The starting design was a 72-residue minibinder that laid two helices and the edge of a strand against holo-[acyl-carrier-protein] synthase from Mollicutes.

Target sequence: MINNVGIDIVENKRIKLKKEFIIKVLSTNEIQTFNTKTKKQKKEFLAGRWAVKEAIIKTLDQAISMNKIDIEYVNQKPVIQNKELQNILISISHEKKYAIGIALKQSDNK

Starting binder: HKIVTIKVTDEDGESVEIEVEFPKDKKILKKILRDLEKAYKILVEEEGIKEDNFIFQLIYELIKALREILKQ

Backbone model:
């Protein structure tokens, strides 16, 4: 059962490829993937990860740094790899001008 | 507390049912609804309506559910 929902939308053109922002948003694993991309793809990637991580944080009672959240695509779907966040289902959509992230937090009820 | 069931169909045609118990705090609900409506308006204006797209369906169904809850 879902007991919280977070959503965020980010305009791609707002993304600046500054090192301090990249390391604030992306996990170490995500930086490896990020580094394989073209400049345009880097902005889209970062926008998507920023949007969905903002959405994830909106579902949480306690703050967590965005770069501590590790996301990987599994079967072409984004999945949080952190064990403590496995109760959160996410979706990322990349549109022409925007990235949309949504997070659905499942209850811990037995 | 309001428990709603949201049904969405993925691109493969598989039906997914999601049970949602929304927070009690109406300020939180209104914020979630506002964020969803903003996102949906942008998506429809930029991309048009995509009936078989998972995130479009999910956003639409969540908006419907929240509007109904806040009407009460």
């Amino acid at each position: 059962m879902i007991n919280n929902v977070g959503i965020d939308i980010v305009e791609n053109k707002r993304i600046k490829l500054k090192k301090e922002f990249i390391i604030k948003v992306l996990s170490t694993n995500e930086i490896q993937t990020f580094n394989t991309k073209t400049k345009k793809q880097k902005k889209e990637f970062l926008a998507g990860r920023w949007a969905v991580k903002e959405a994830i944080i909106k579902t949480l009672d306690q703050a967590i740094s965005m770069n501590k959240i590790d996301i990987e695509y599994v079967n072409q779907k984004p999945v949080i790899q952190n064990k403590e966040l496995q109760n959160i289902l996410i979706s990322i959509s990349h549109e022409k001008k925007y990235a949309i992230g949504i997070a659905l937090k499942q209850s811990d009820n037995k | 507390h309001k428990i709603v069931t949201i049904k969405v169909t993925d691109e493969d045609g598989e039906s997914v049912e999601i049970e949602v118990e929304f927070p009690k705090d109406k300020k939180i609900l209104k914020k979630i609804l506002r964020d969803l409506e903003k996102a949906y308006k942008i998506l429809v204006e930029e991309e048009g309506i995509k009936e078989d797209n998972f995130i479009f369906q999910l956003i639409y169904e969540l908006i419907k559910a929240l509007r109904e809850i806040l009407k009460q």

The binder's second strand ran into a loop, and both made backbone hydrogen bonds with target Ile2. Its helices covered a largely hydrophobic sheet that included target Val5, Ile7, Ile9, Ile100 and Ile102, with salt bridges from binder Asp35 to target Lys58 and binder Lys50 to target Glu95. All structures and effects on binding described here came from a prediction model, and none were measured. Each variant was compared with its parent, the best design up to that point.

E11P/K31R left the modelled interaction about the same, and the parent stayed. Binder position 11, in a loop, made no lasting target contact either way. Lys31, in the first helix, had sat near the like-charged target Lys58; arginine kept that charge and only grazed target Asn4, Val5 and Lys58.

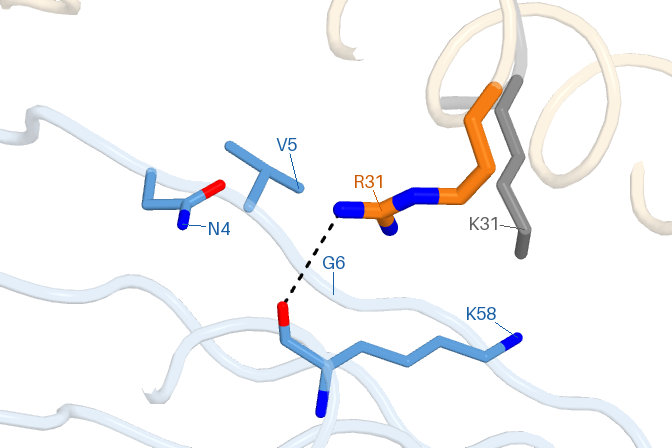
K31R near target Asn4, Val5 and Lys58, with the old side chain gray, the new one orange and target residues blue, as in all the close-ups. Throughout, dashed lines are the polar contacts of just the one model drawn; the discussion ignores those that don't recur across predictions.

V20F/I42L was disfavored by the calculation, which could not place the binder reliably. Binder Val20 had rested on target Ile2, and Ile42 on target Ile9 and Tyr98. Both replacements were hydrophobic, so size or shape may have been the difficulty.

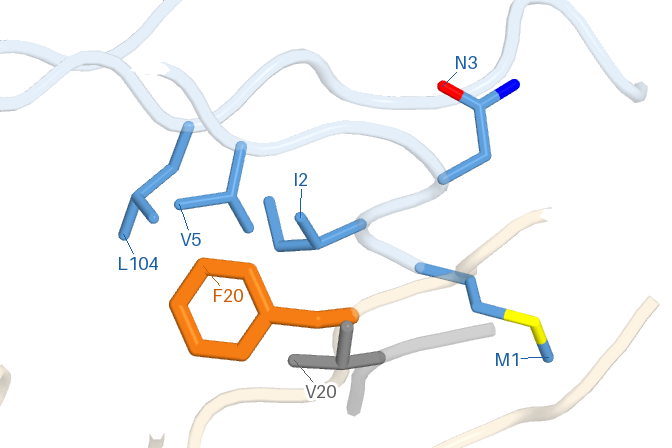
V20F laid onto the parent's pose, by target Met1, Ile2 and Val5.

L36V/I55E/L58H was much less likely to bind, by the model, and gave no dependable pose. Binder Leu36 had covered target Ile7, while Ile55 and Leu58 of the second helix met around target Ile102. Shrinking one hydrophobic side chain and making the others polar probably cost too much packing.

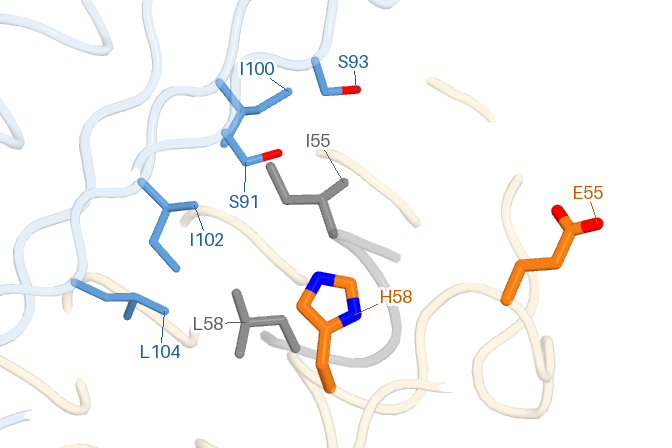
I55E and L58H laid onto the parent's pose, over target Ser91, Ser93, Ile100, Ile102 and Leu104.

I55N alone was expected to hurt, and the pose again became uncertain. Binder Ile55 had lain across target Ser91, Ser93, Ile100 and Ile102. Asparagine is similar in size but polar, which suggested that this spot needed a hydrophobic side chain.

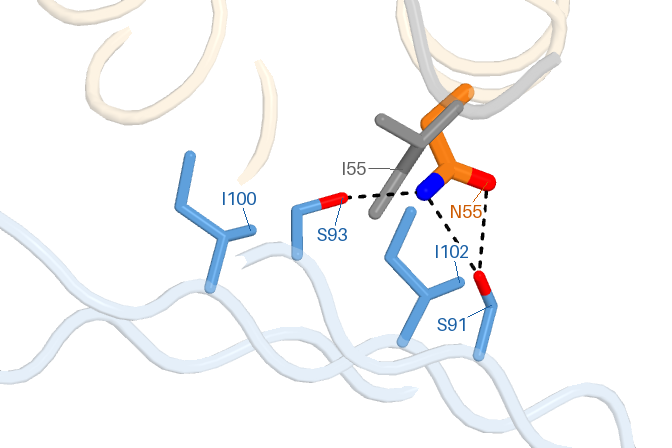
I55N beside target Ser91, Ser93, Ile100 and Ile102.

V20W/D35L was computed to be strongly unfavorable, with no trustworthy pose. It put a large ring where binder Val20 had touched target Ile2 and removed the charge that paired binder Asp35 with target Lys58. Either could have been responsible.

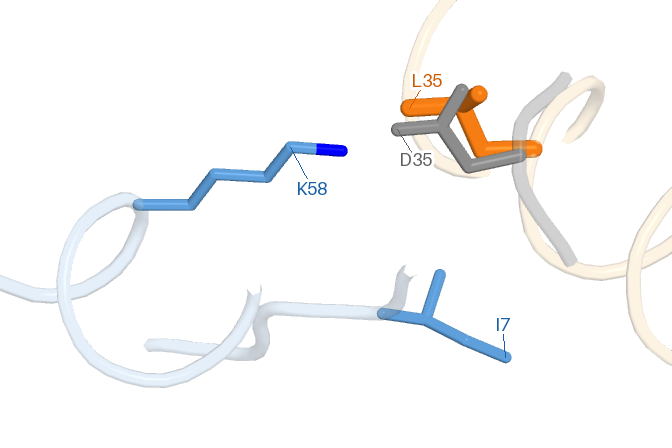
D35L laid onto the parent's pose, near target Ile7 and Lys58.

With E21D/I32Q/L66I, the modelled interaction got stronger, and this variant became the parent. Binder Gln32 hydrogen-bonded to target Asn4, where isoleucine had simply packed on target Val5. Asp21 kept the loop's contacts with target Met1 and Ile2, and position 66 still lacked a steady partner. Binder Ile59 also reached target Ile102. The new hydrogen bond was a plausible contributor, though it was not tested alone.

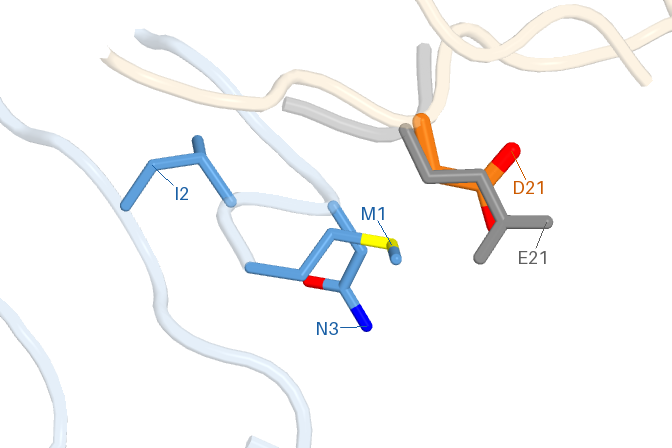
E21D alongside target Met1, Ile2 and Asn3.

E19V/E47Y was expected to hurt and left the binder's placement unresolved. Binder Glu19 had bonded to target Ile2 through its backbone, which valine could in principle also do. Binder Glu47, despite the nearby negative charge of target Glu95, had hydrogen-bonded to the backbone of target Lys96 and Lys97. Tyrosine would struggle to reproduce that fit.

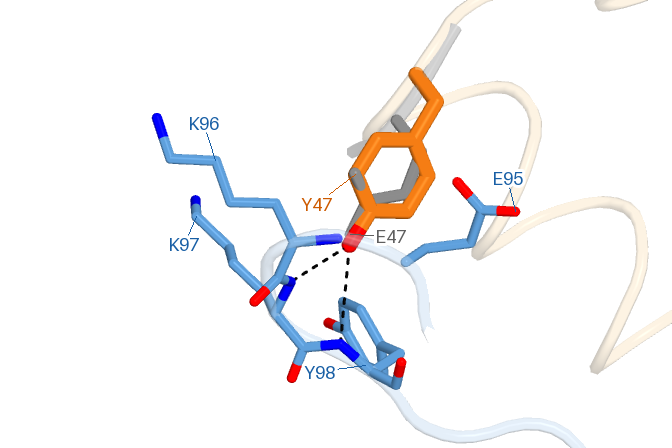
E47Y by target Glu95, Lys96, Lys97 and Tyr98.

The calculation heavily disfavored E47Q/L58F and found no convincing pose. Glutamine removed the charge from binder position 47, perhaps weakening its hold on the target loop's backbone. Phenylalanine also added bulk where binder Leu58 had met target Ile102, so the cause remained ambiguous.

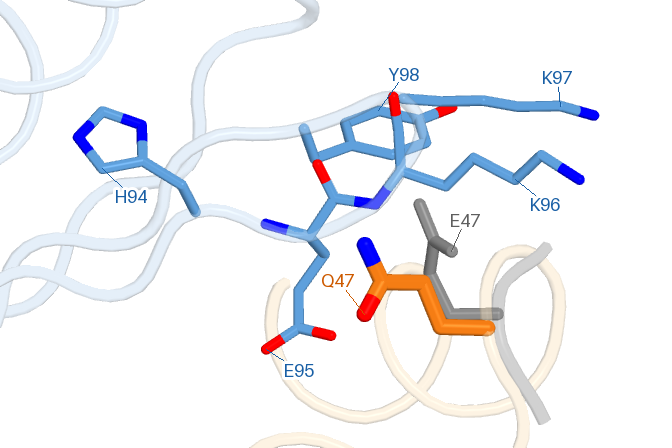
E47Q laid onto the parent's pose, against the target segment from His94 to Tyr98.

V20I/D21E made no appreciable difference to predicted binding and was not kept. Binder Ile20 packed on target Ile2 as valine had, and Glu21 retained the backbone bond to it. Position 20 apparently had room for a little extra bulk, and either acid seemed to serve at 21.

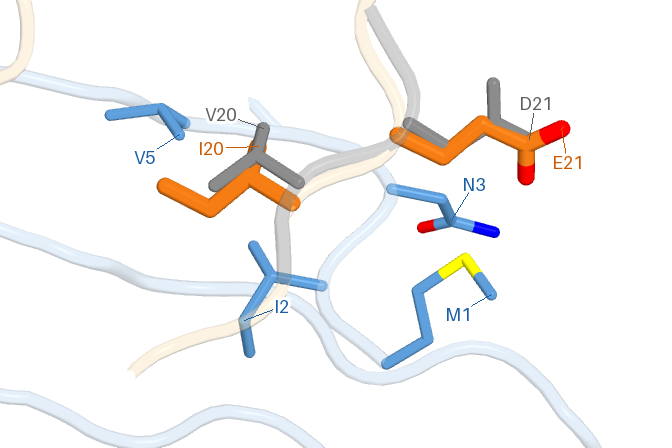
D21E and V20I next to target Met1, Ile2, Asn3 and Val5.

K38R was likewise neutral in the calculation. Neither basic side chain at this position on the binder's first helix engaged the target consistently, and the parent stood.

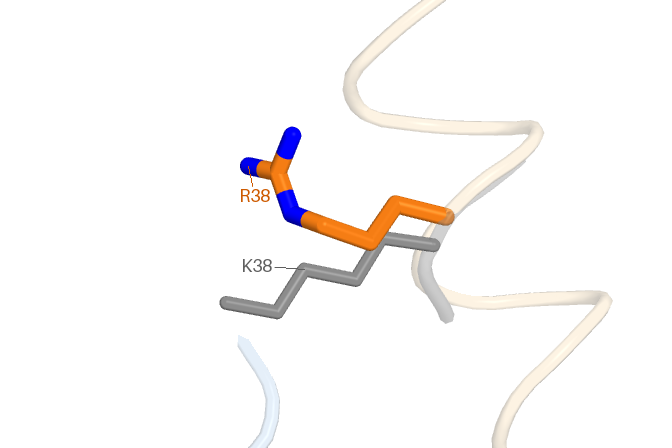
K38R, with no target residue close enough to be drawn.

D21N/L43V was less likely to bind, by the model. Binder Asn21 kept the old contacts and added target Asn3. However, Leu43 had packed on target Ile9 and Ile100, whereas the shorter valine only brushed Ile100. That lost packing seemed the likelier cause, and new contacts elsewhere did not make up the difference.

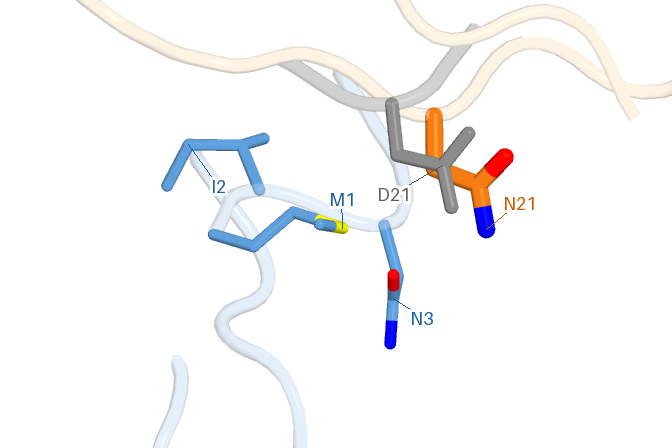
D21N with target Met1, Ile2 and Asn3.

E47F alone was expected to hurt badly, and no reliable pose emerged. A phenyl ring cannot accept the hydrogen bonds that binder Glu47 took from the backbone of target Lys96 and Lys97. Those bonds, or the fit of the slimmer side chain, apparently outweighed any repulsion from target Glu95.

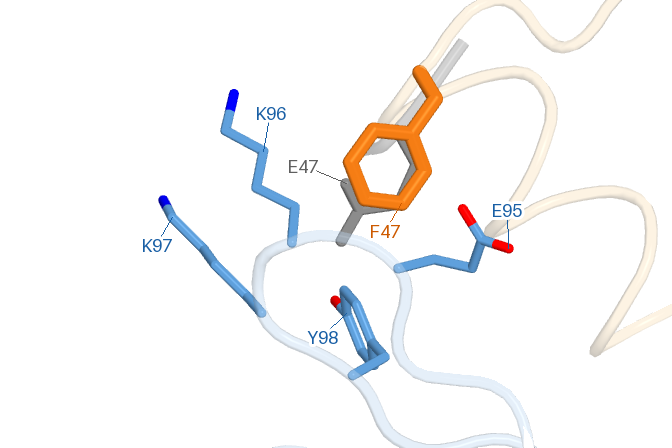
E47F facing target Glu95, Lys96, Lys97 and Tyr98.

I49V was favored by the calculation and carried forward. In the loop between the binder's helices, isoleucine had had no steady target contact, and valine only skimmed target Glu95. Binder Lys38 and Ala39 gained packing on target Ile9, so the helix may have settled differently, but the local contacts explained little.

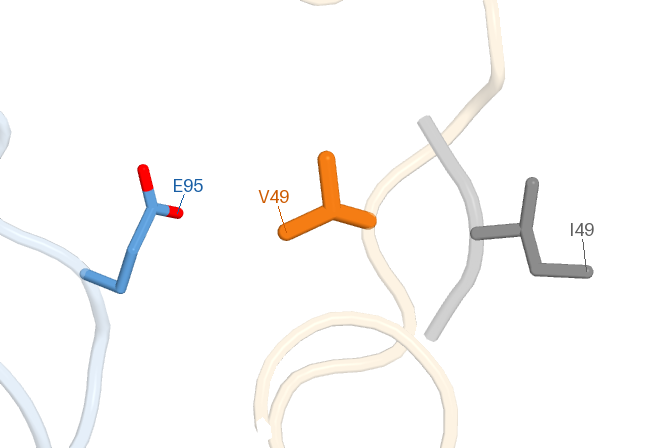
I49V near target Glu95.

I18Q/L58E made the modelled interaction much stronger, giving a new parent. Binder Glu58 still packed on target Ile102, as leucine had, and added a hydrogen bond to target Ser91. Glutamate suits such a border, offering a carbon stem to the isoleucine and a polar tip to the serine. Position 18, on the second strand, touched the target only lightly before and after.

Elsewhere, binder Asp10 formed a salt bridge with target Lys77, Phe22 packed on target Asn3 and Asn4, and Lys31 no longer sat close to target Lys58, although Lys38 and Ala39 lost their packing on target Ile9. The predicted gain could not be assigned to either substitution alone.

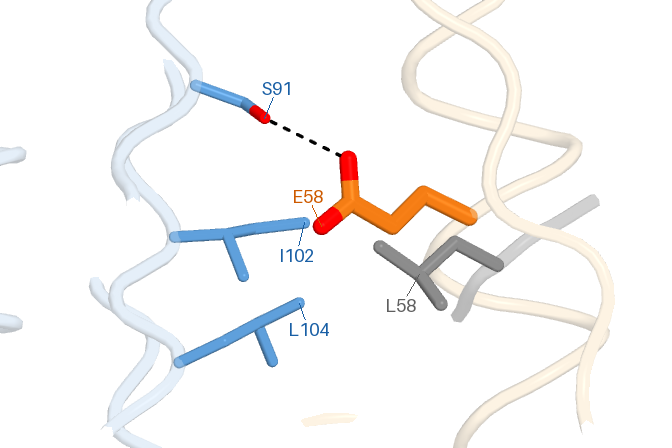
L58E among target Ser91, Ile102 and Leu104.

L43F/E58L was computed to be very unfavorable. Binder Phe43 reached beyond target Ile100 to Ser93 and Glu95, while Leu58 packed on target Ile102 and Leu104 but could not hydrogen-bond to Ser91. The recent contacts of binder Asp10 and Phe22 vanished too. The added hydrophobic contact seemed a poor trade for those losses.

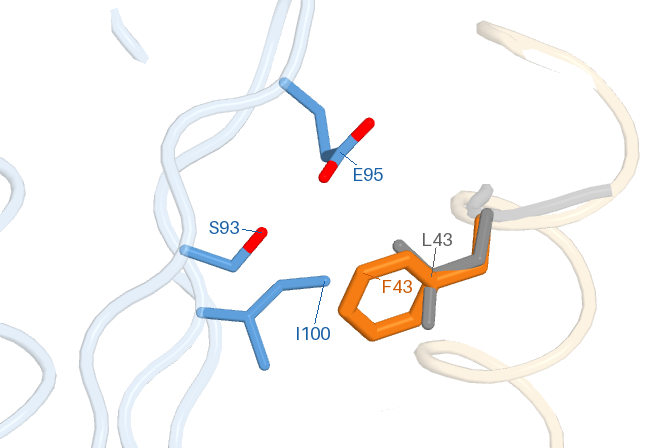
L43F by target Ser93, Glu95 and Ile100, with the parent laid onto the variant's pose.

With I42V/I55N, the modelled interaction got far weaker. Binder Val42 kept isoleucine's contacts with target Ile9 and Tyr98, but Asn55 lost target Ile100, and binder Phe22 and Phe54 also shed packing. Given the earlier result for I55N alone, asparagine was the main suspect.

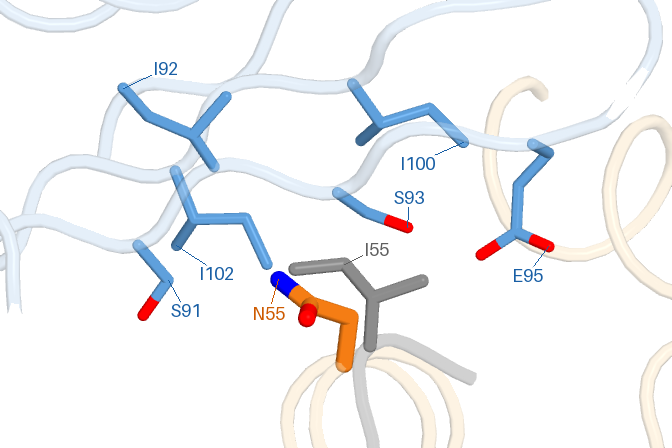
I55N amid target Ser91, Ser93, Ile100 and Ile102.

Q32R/F54Q/I66K was strongly disfavored by the calculation. Binder Gln32 had hydrogen-bonded to target Asn4 and the backbone of Val5; arginine went instead to the backbone of target Lys58, bringing positive charges together. Binder Gln54 gave up phenylalanine's packing on target Ser93, while position 66 still only grazed target Val5. Binder Asp10 lost its salt bridge and Glu58 its packing, so the damage may have had several sources.

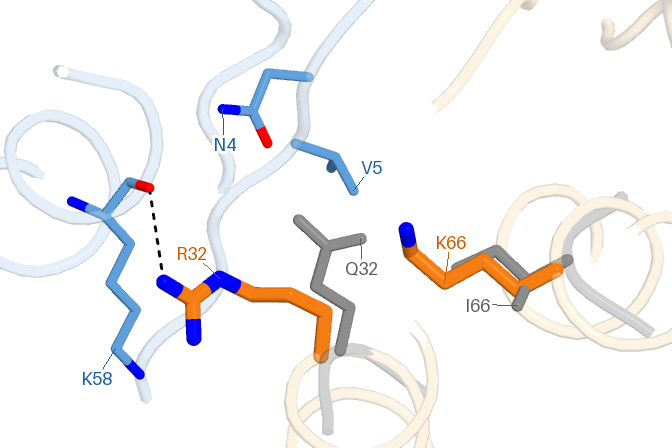
Q32R and I66K with target Asn4, Val5 and Lys58.

K7R/I42V left predicted binding essentially unchanged and was not adopted. Binder position 7, on the first strand, had no steady target contact with either residue, and Val42 again packed on target Ile9 and Tyr98. This supported the inference that I55N had caused the earlier decline.

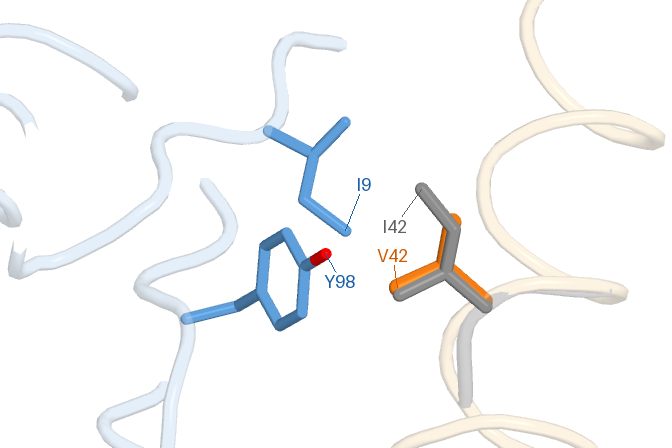
I42V against target Ile9 and Tyr98.

The best design overall carried I18Q/E21D/I32Q/I49V/L58E/L66I. It had a confidently modelled interface and was predicted to be much more likely to bind than the start.

Final binder: HKIVTIKVTDEDGESVEQEVDFPKDKKILKKQLRDLEKAYKILVEEEGVKEDNFIFQEIYELIKAIREILKQ

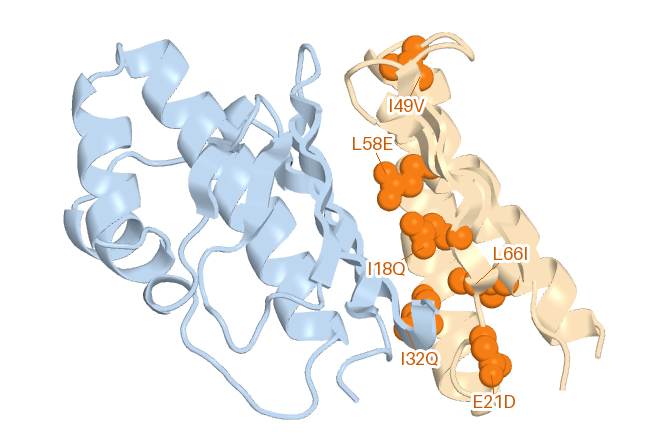
The final complex, with the target pale blue, the binder pale orange and the side chains that differ from the start shown as orange spheres.

For this target, the predictions favored a hydrophobic center with well-placed polar groups around it. Binder Ile55 and Leu43 covered target Ile100, Ile55 also met Ile102, and binder Leu36, Ala39 and Ile59 lay on target Ile7. Isoleucine or valine served at binder position 42, against target Ile9 and Tyr98, and at 20, where the neighboring backbone paired with target Ile2.

At the rim, the calculations favored keeping binder Glu47 against the backbone of the target's Lys96 loop. The preferred designs also placed binder Gln32 at target Asn4 and Val5, Glu58 at target Ser91, and Asp35 at target Lys58, though none of these was tested alone. The clearest things to avoid were a polar residue at binder position 55 and a ring in place of Glu47. With less certainty, the predictions also argued against aromatics at 20, 43 or 58, a shorter side chain at 43, and arginine at 32.